The surface covered by this binder was a mostly helical stretch of a MarR family transcriptional regulator from Eubacteriales, where leucine, methionine and phenylalanine side chains lay among many charged ones. The binder, 78 residues long, set two helices against it. All structures and changes in binding described here were computed predictions, not laboratory measurements.

Target sequence: MEWYDLGLLRCIMDFRRQMNDLCACIFRQDELYDIWAKHSGMKPSTVTVLYMLDQFSEMTQGGIAQMCLLPKQTIHTVVQELEQAGYLEKVSVSGRKEKPLRLTESGKRYTADKLGGLYRAEERAAAAMGTEQFAMMVEMTRKFTDSFEKEIRNGAE

Starting binder, the first parent sequence: SEEKAEQDQLEEEILEMVDRLKAAIRAAEEKLKSGDENARRRAREALKHAKEALPIFKEMLPAIRELMRRRKAREAAQ

Here is the predicted structure of the unmutated complex.
Amino acid sequence: MEWYDLGLLRCIMDFRRQMNDLCACIFRQDELYDIWAKHSGMKPSTVTVLYMLDQFSEMTQGGIAQMCLLPKQTIHTVVQELEQAGYLEKVSVSGRKEKPLRLTESGKRYTADKLGGLYRAEERAAAAMGTEQFAMMVEMTRKFTDSFEKEIRNGAE
Amino acid sequence: SEEKAEQDQLEEEILEMVDRLKAAIRAAEEKLKSGDENARRRAREALKHAKEALPIFKEMLPAIRELMRRRKAREAAQ
């Protein structure tokens, strides 16, 4: 009984350490994007908007601000600059309060040119893990995310 | 004994996590003074996480010690 009780506390500690380490990795990865942007002479918020639209095709300004946890005014300023440069446009959609944004063709080319180094860094990091290990990481992350979402939506008590 | 060694190892690992989280709190508090909004955002997120996690680890130490105290008392009463 005492061995089992101490073993339970070990399992709880191990799980909590693993959750802490996972969160720390997520925060560190988020920081690396800002570091890359600064080294490349770009505002982190500009890289964020271009990256999100290149990867997710269409998003509202509010969606970008909320997903990236940045002030709406910061995102609005960047969007205005990119729109004036001809790199993004609003998508006309009937019945929507806020129109989605997307990259124009020149915006896609600009993003490919400016973020190419970032994309290559991502690819090399994945290659260093190896194809099978990287695929496994993505699969396990998706499985955990799905399970966690289910638990949150079930009204965790 | 094996049980004592496992207790000592577990307590050491818990204390290491407590120290890491206290250091993370101090680092995040410094970054909140930054003029850079991205740095402040990251600091707020890290601080929230560390402040939520720290008591979880801190509470494990007295729980382990109380468990072992009760086992020792039960053995002495037999």

The first variant carried E6V, in the binder's first helix, where the glutamate had only grazed target L6 and R10. Predicted affinity fell sharply. The variant could not be placed on the target with confidence, so its contacts were unknown. Valine lacks the negative charge and favors helices less, and either could have mattered.

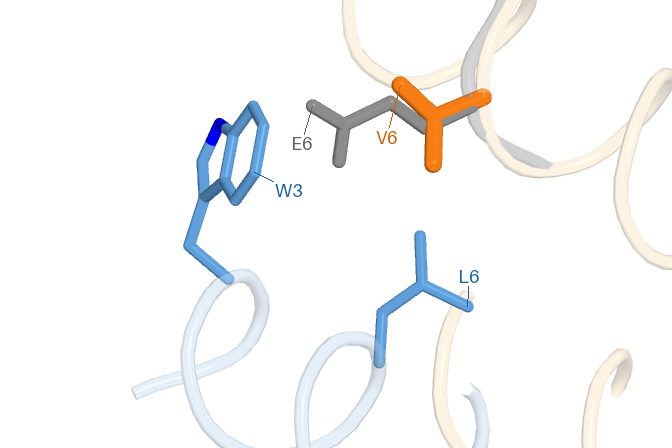
E6V overlaid on the parent pose near target W3 and L6, with the old side chain gray, the new one orange and target residues blue. Throughout, dashed lines are the polar contacts of just the one model drawn; the text counts only contacts that most of the models share.

F57I altered a second-helix phenylalanine that rested against target M13, R16 and R17. This variant came out far behind in the prediction, with no reliable binding mode. The smaller, branched isoleucine probably could not cover the methionine and the arginine stems as the ring had.

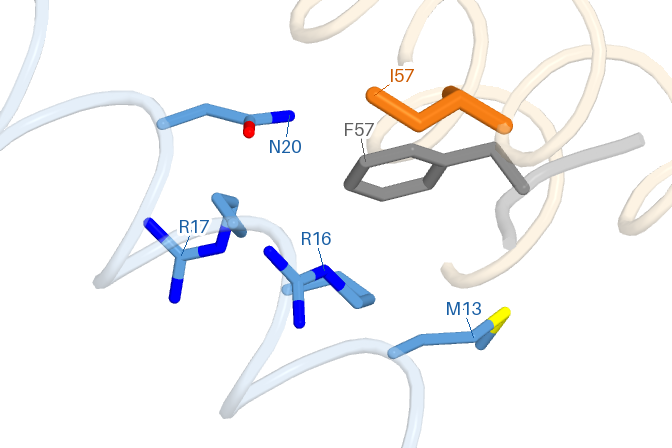
F57I with target M13, R16, R17 and N20.

Q9D replaced a first-helix glutamine that lay just within reach of target R10. The mutation was predicted to be severely damaging, and no dependable complex emerged. So faint a contact did not explain the loss, although aspartate's low helix propensity may have contributed.

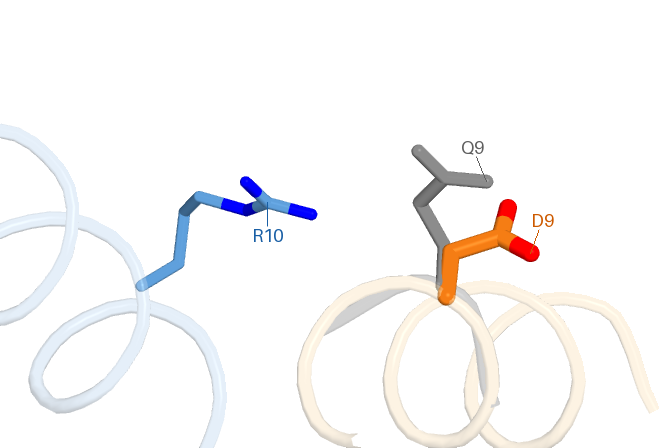
Q9D overlaid on the parent pose beside target R10.

A46K lengthened a second-helix alanine that scarcely reached target F27. Predicted affinity increased. The lysine lay against F27 and formed a salt bridge with target E31, while some contacts elsewhere lapsed, including that of binder E45 with the same ring. A hydrocarbon stem with a positive tip apparently suited an aromatic residue beside an acid. This variant became the parent sequence.

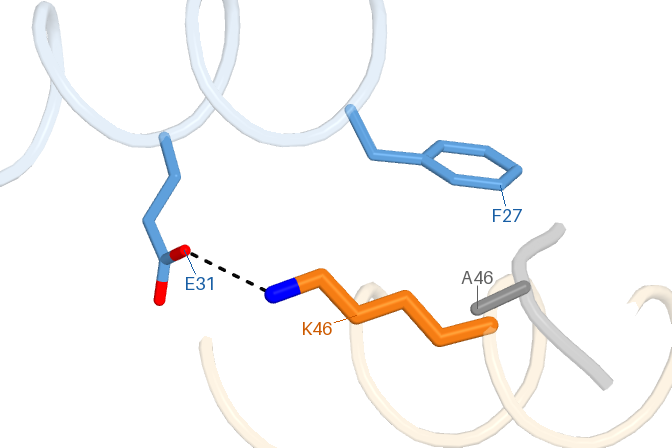
A46K with target F27 and E31.

K46M then exchanged that lysine, with its contacts to target F27 and E31, for an uncharged chain of similar length. The variant came out behind in the prediction. Methionine still touched F27 but could not pair with E31, suggesting that the charge at this position mattered, even though binder K31 now reached that acid. K46 was retained.

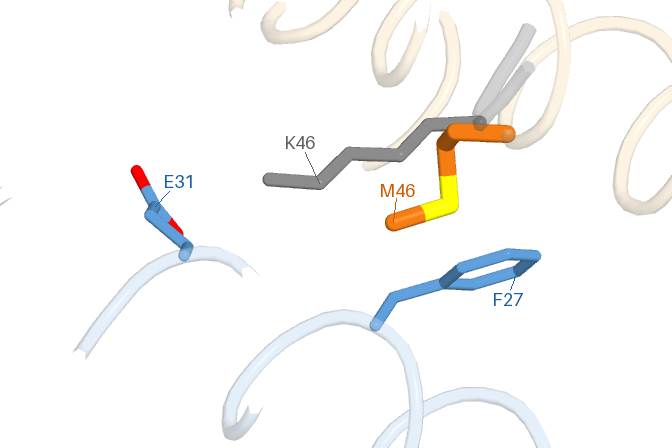
K46M with target F27 and E31.

E6R reversed the charge of binder E6, which in this parent only brushed target L6. The change was expected to hurt badly, and it left the binder's placement uncertain. Repulsion from the nearby target R10 was a plausible cause.

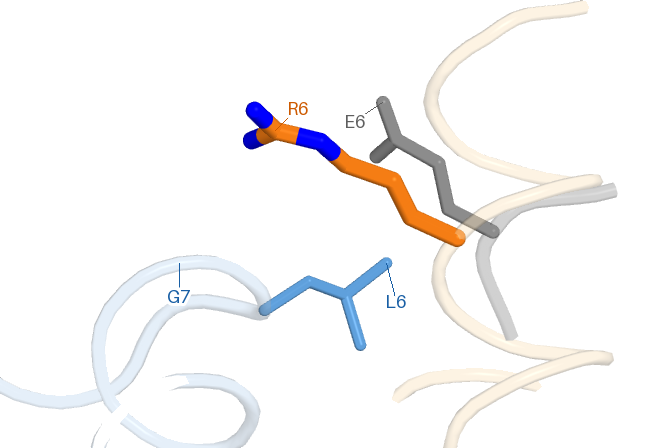
E6R overlaid on the parent pose near target L6 and G7.

A39E put an acid early in the second helix, where alanine had made no lasting contact with the target. It was predicted to be advantageous. The glutamate formed a salt bridge with target K38, already the partner of binder D36, and probably secured this end of the interface. At the other end, binder R70 paired with target E2. A39E joined A46K in the parent sequence.

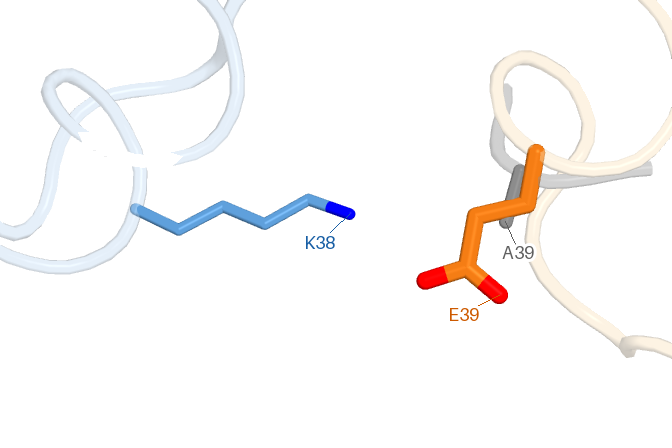
A39E with target K38.

E13D shortened a first-helix glutamate that bridged target R10 and R17 while lying close to the like-charged target D14. Predicted affinity decreased steeply, and no trustworthy pose was found. Because the charge was unchanged, the result suggested that reach or helix stability also counted here.

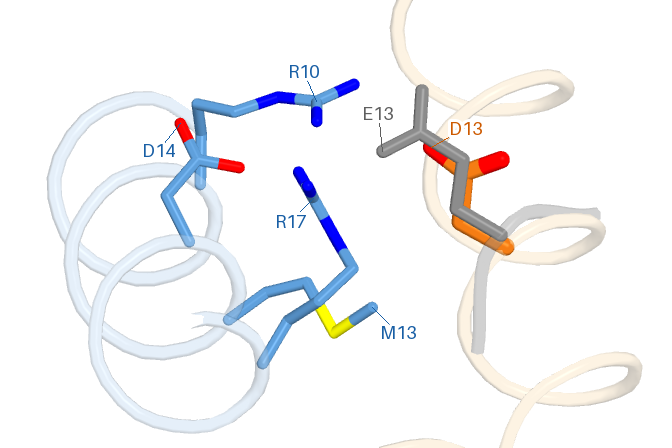
E13D overlaid on the parent pose among target R10, M13, D14 and R17.

F57L placed a different aliphatic residue where the binder's ring met target M13, R16 and R17. The variant finished far behind its parent in the prediction and had no well-defined position on the target. Leucine favors helices more than isoleucine does, so the shared problem was probably the loss of the broad aromatic surface.

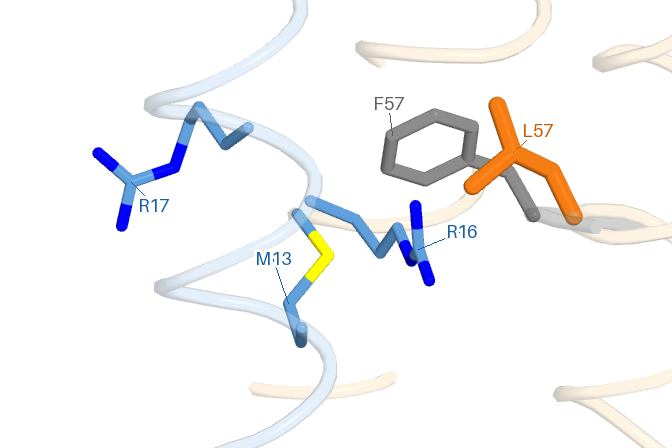
F57L overlaid on the parent pose with target M13, R16 and R17.

E6K revisited binder E6, which by now leaned on target L6 and formed a salt bridge with target R10. A large fall in predicted affinity followed, with no credible complex to inspect. Valine, arginine and lysine had all removed the negative charge, making attraction to R10 the simplest explanation for the preference for glutamate.

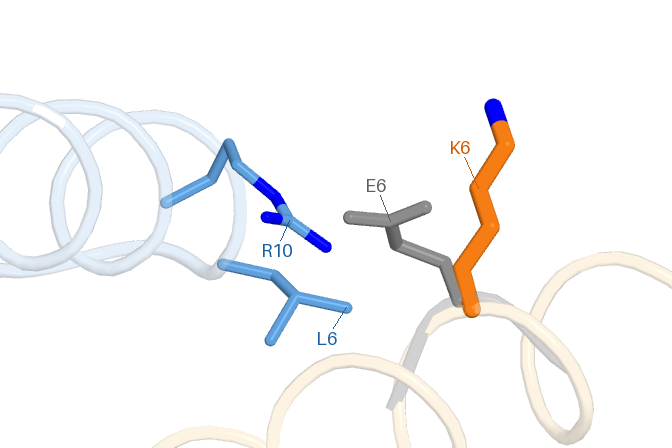
E6K overlaid on the parent pose with target L6 and R10.

R42E reversed the charge of a second-helix arginine that lay along target E31 and paired with target D34. It was predicted to be highly damaging. The binder could no longer be positioned reliably, presumably because an acid now faced an acidic patch.

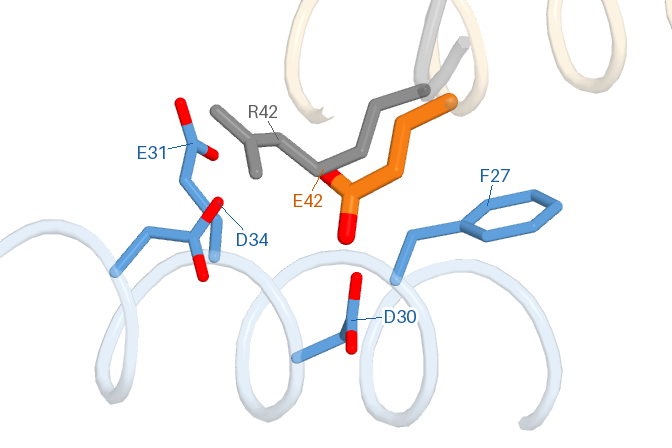
R42E overlaid on the parent pose near target F27, D30, E31 and D34.

E30A trimmed a first-helix glutamate that had no persistent partner on the target. The mutation was predicted to be tolerated, with essentially no change in affinity. Alanine likewise stayed clear of the target, and the distant salt bridge from binder R70 to target E2 disappeared at no evident cost. The parent sequence kept E30.

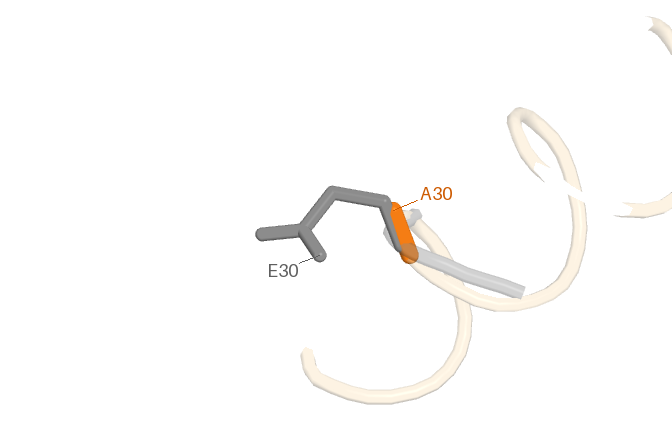
E30A, with no target residue near enough to be drawn.

D36L changed the loop between the binder's helices, where aspartate formed a salt bridge with target K38. Predicted affinity fell a long way, and the bound arrangement was unresolved. Leucine could not supply the charge pair and may also have suited the turn poorly.

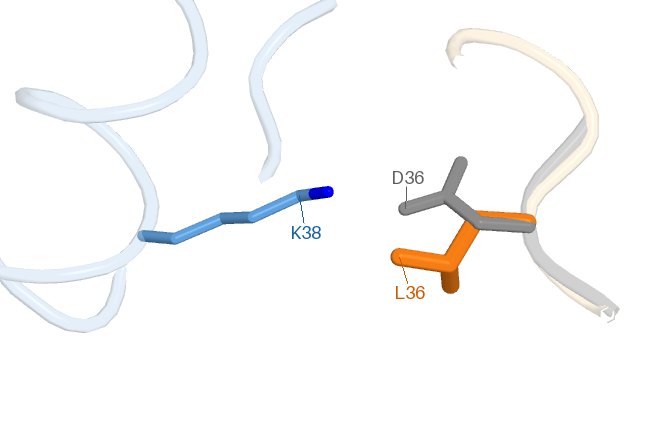
D36L overlaid on the parent pose beside target K38.

M60H replaced a second-helix methionine nestled against target I12, M13 and R16. Predicted affinity stayed about level. Histidine contacted target L9 and M13, while elsewhere binder Q7 reached target L6 and binder R20 drew near the like-charged target R17. The position seemed able to accept another way of packing, but the mutation was not carried forward.

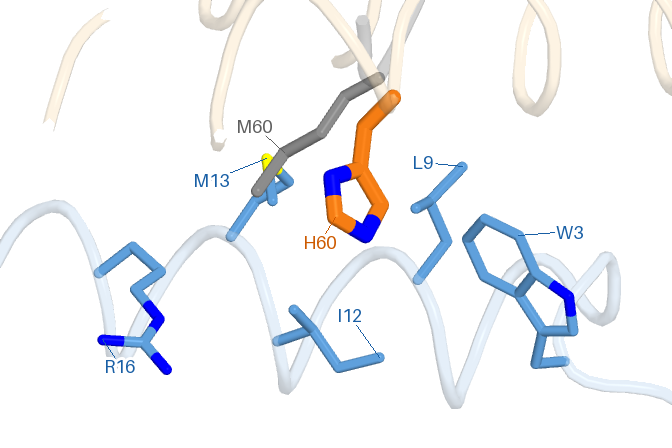
M60H with target W3, L9, I12, M13 and R16.

Q9E gave a negative charge, with little change of shape, to the binder glutamine that skimmed target R10. Predicted affinity decreased. Glutamate still made only glancing contact with R10, while binder F57 lost touch with target R17 and binder M60 with target R16. Both acids had thus fared worse than glutamine despite the neighboring arginine, a pattern the local contacts did not explain.

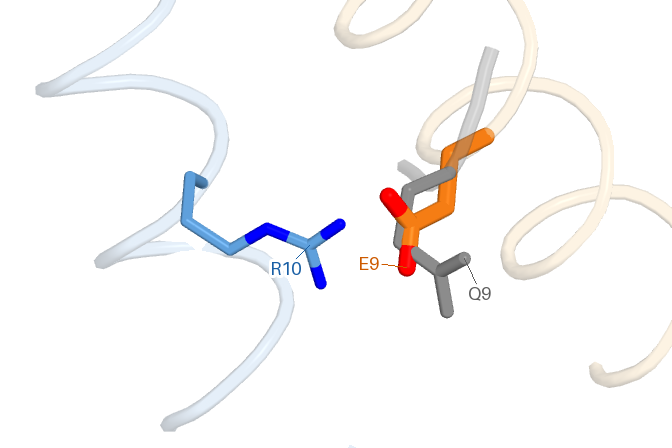
Q9E beside target R10.

L21Q introduced a polar side chain in the first helix, where leucine had hardly met target N20. This variant came out ahead in the prediction. Glutamine formed a hydrogen bond with N20, and an amide was probably a better partner for that asparagine than a hydrocarbon had been. Farther away, binder Q7 gained contact with target L6, and binder M60 and A63 with target L9, while a few other contacts were lost. L21Q entered the parent sequence.

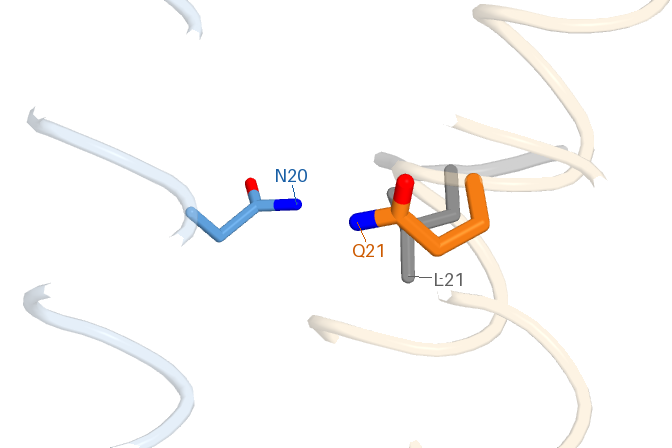
L21Q with target N20.

E13Y substituted an aromatic ring for the binder glutamate that linked target R10 and R17 next to target D14. It was expected to hurt greatly, and no convincing pose remained. Any relief from repulsion by D14 was apparently outweighed by the lost salt bridges or the added bulk. Together with E13D, this pointed to a need for both glutamate's charge and its length.

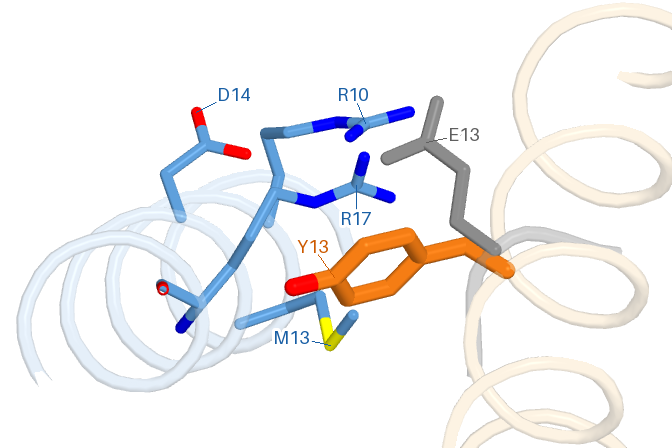
E13Y overlaid on the parent pose among target R10, M13, D14 and R17.

The best design overall was L21Q+A39E+A46K, which came out far ahead of the starting binder in the prediction and had a confidently modelled interface.

Final sequence: SEEKAEQDQLEEEILEMVDRQKAAIRAAEEKLKSGDENERRRAREKLKHAKEALPIFKEMLPAIRELMRRRKAREAAQ

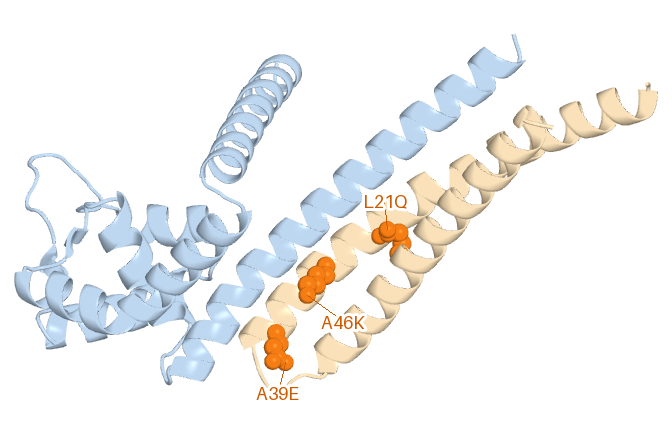
The final complex, with the target pale blue, the binder pale orange and the side chains of L21Q+A39E+A46K as orange spheres.

The predictions favored a binder with a nonpolar center flanked by well-matched polar groups. Binder L10, I14, M17, F57, M60 and I64 covered the patch around target L9 and M13. Of these, only positions 57 and 60 were varied: the first preferred phenylalanine to smaller aliphatic residues, whereas the second accepted methionine or histidine. Around the center, the preferred binder residues were glutamates at 6 and 13 for the target's arginines, glutamine at 21 for target N20, and acids at 36 and 39 for target K38. Long, positive side chains at binder 42 and 46 suited target D34 and E31, with the lysine stem also covering target F27.

The changes to avoid, according to the predictions, were removing or reversing these paired charges, shortening binder E13, giving up the ring of binder F57, and placing an acid at binder position 9, where merely lying near an opposite charge was not enough.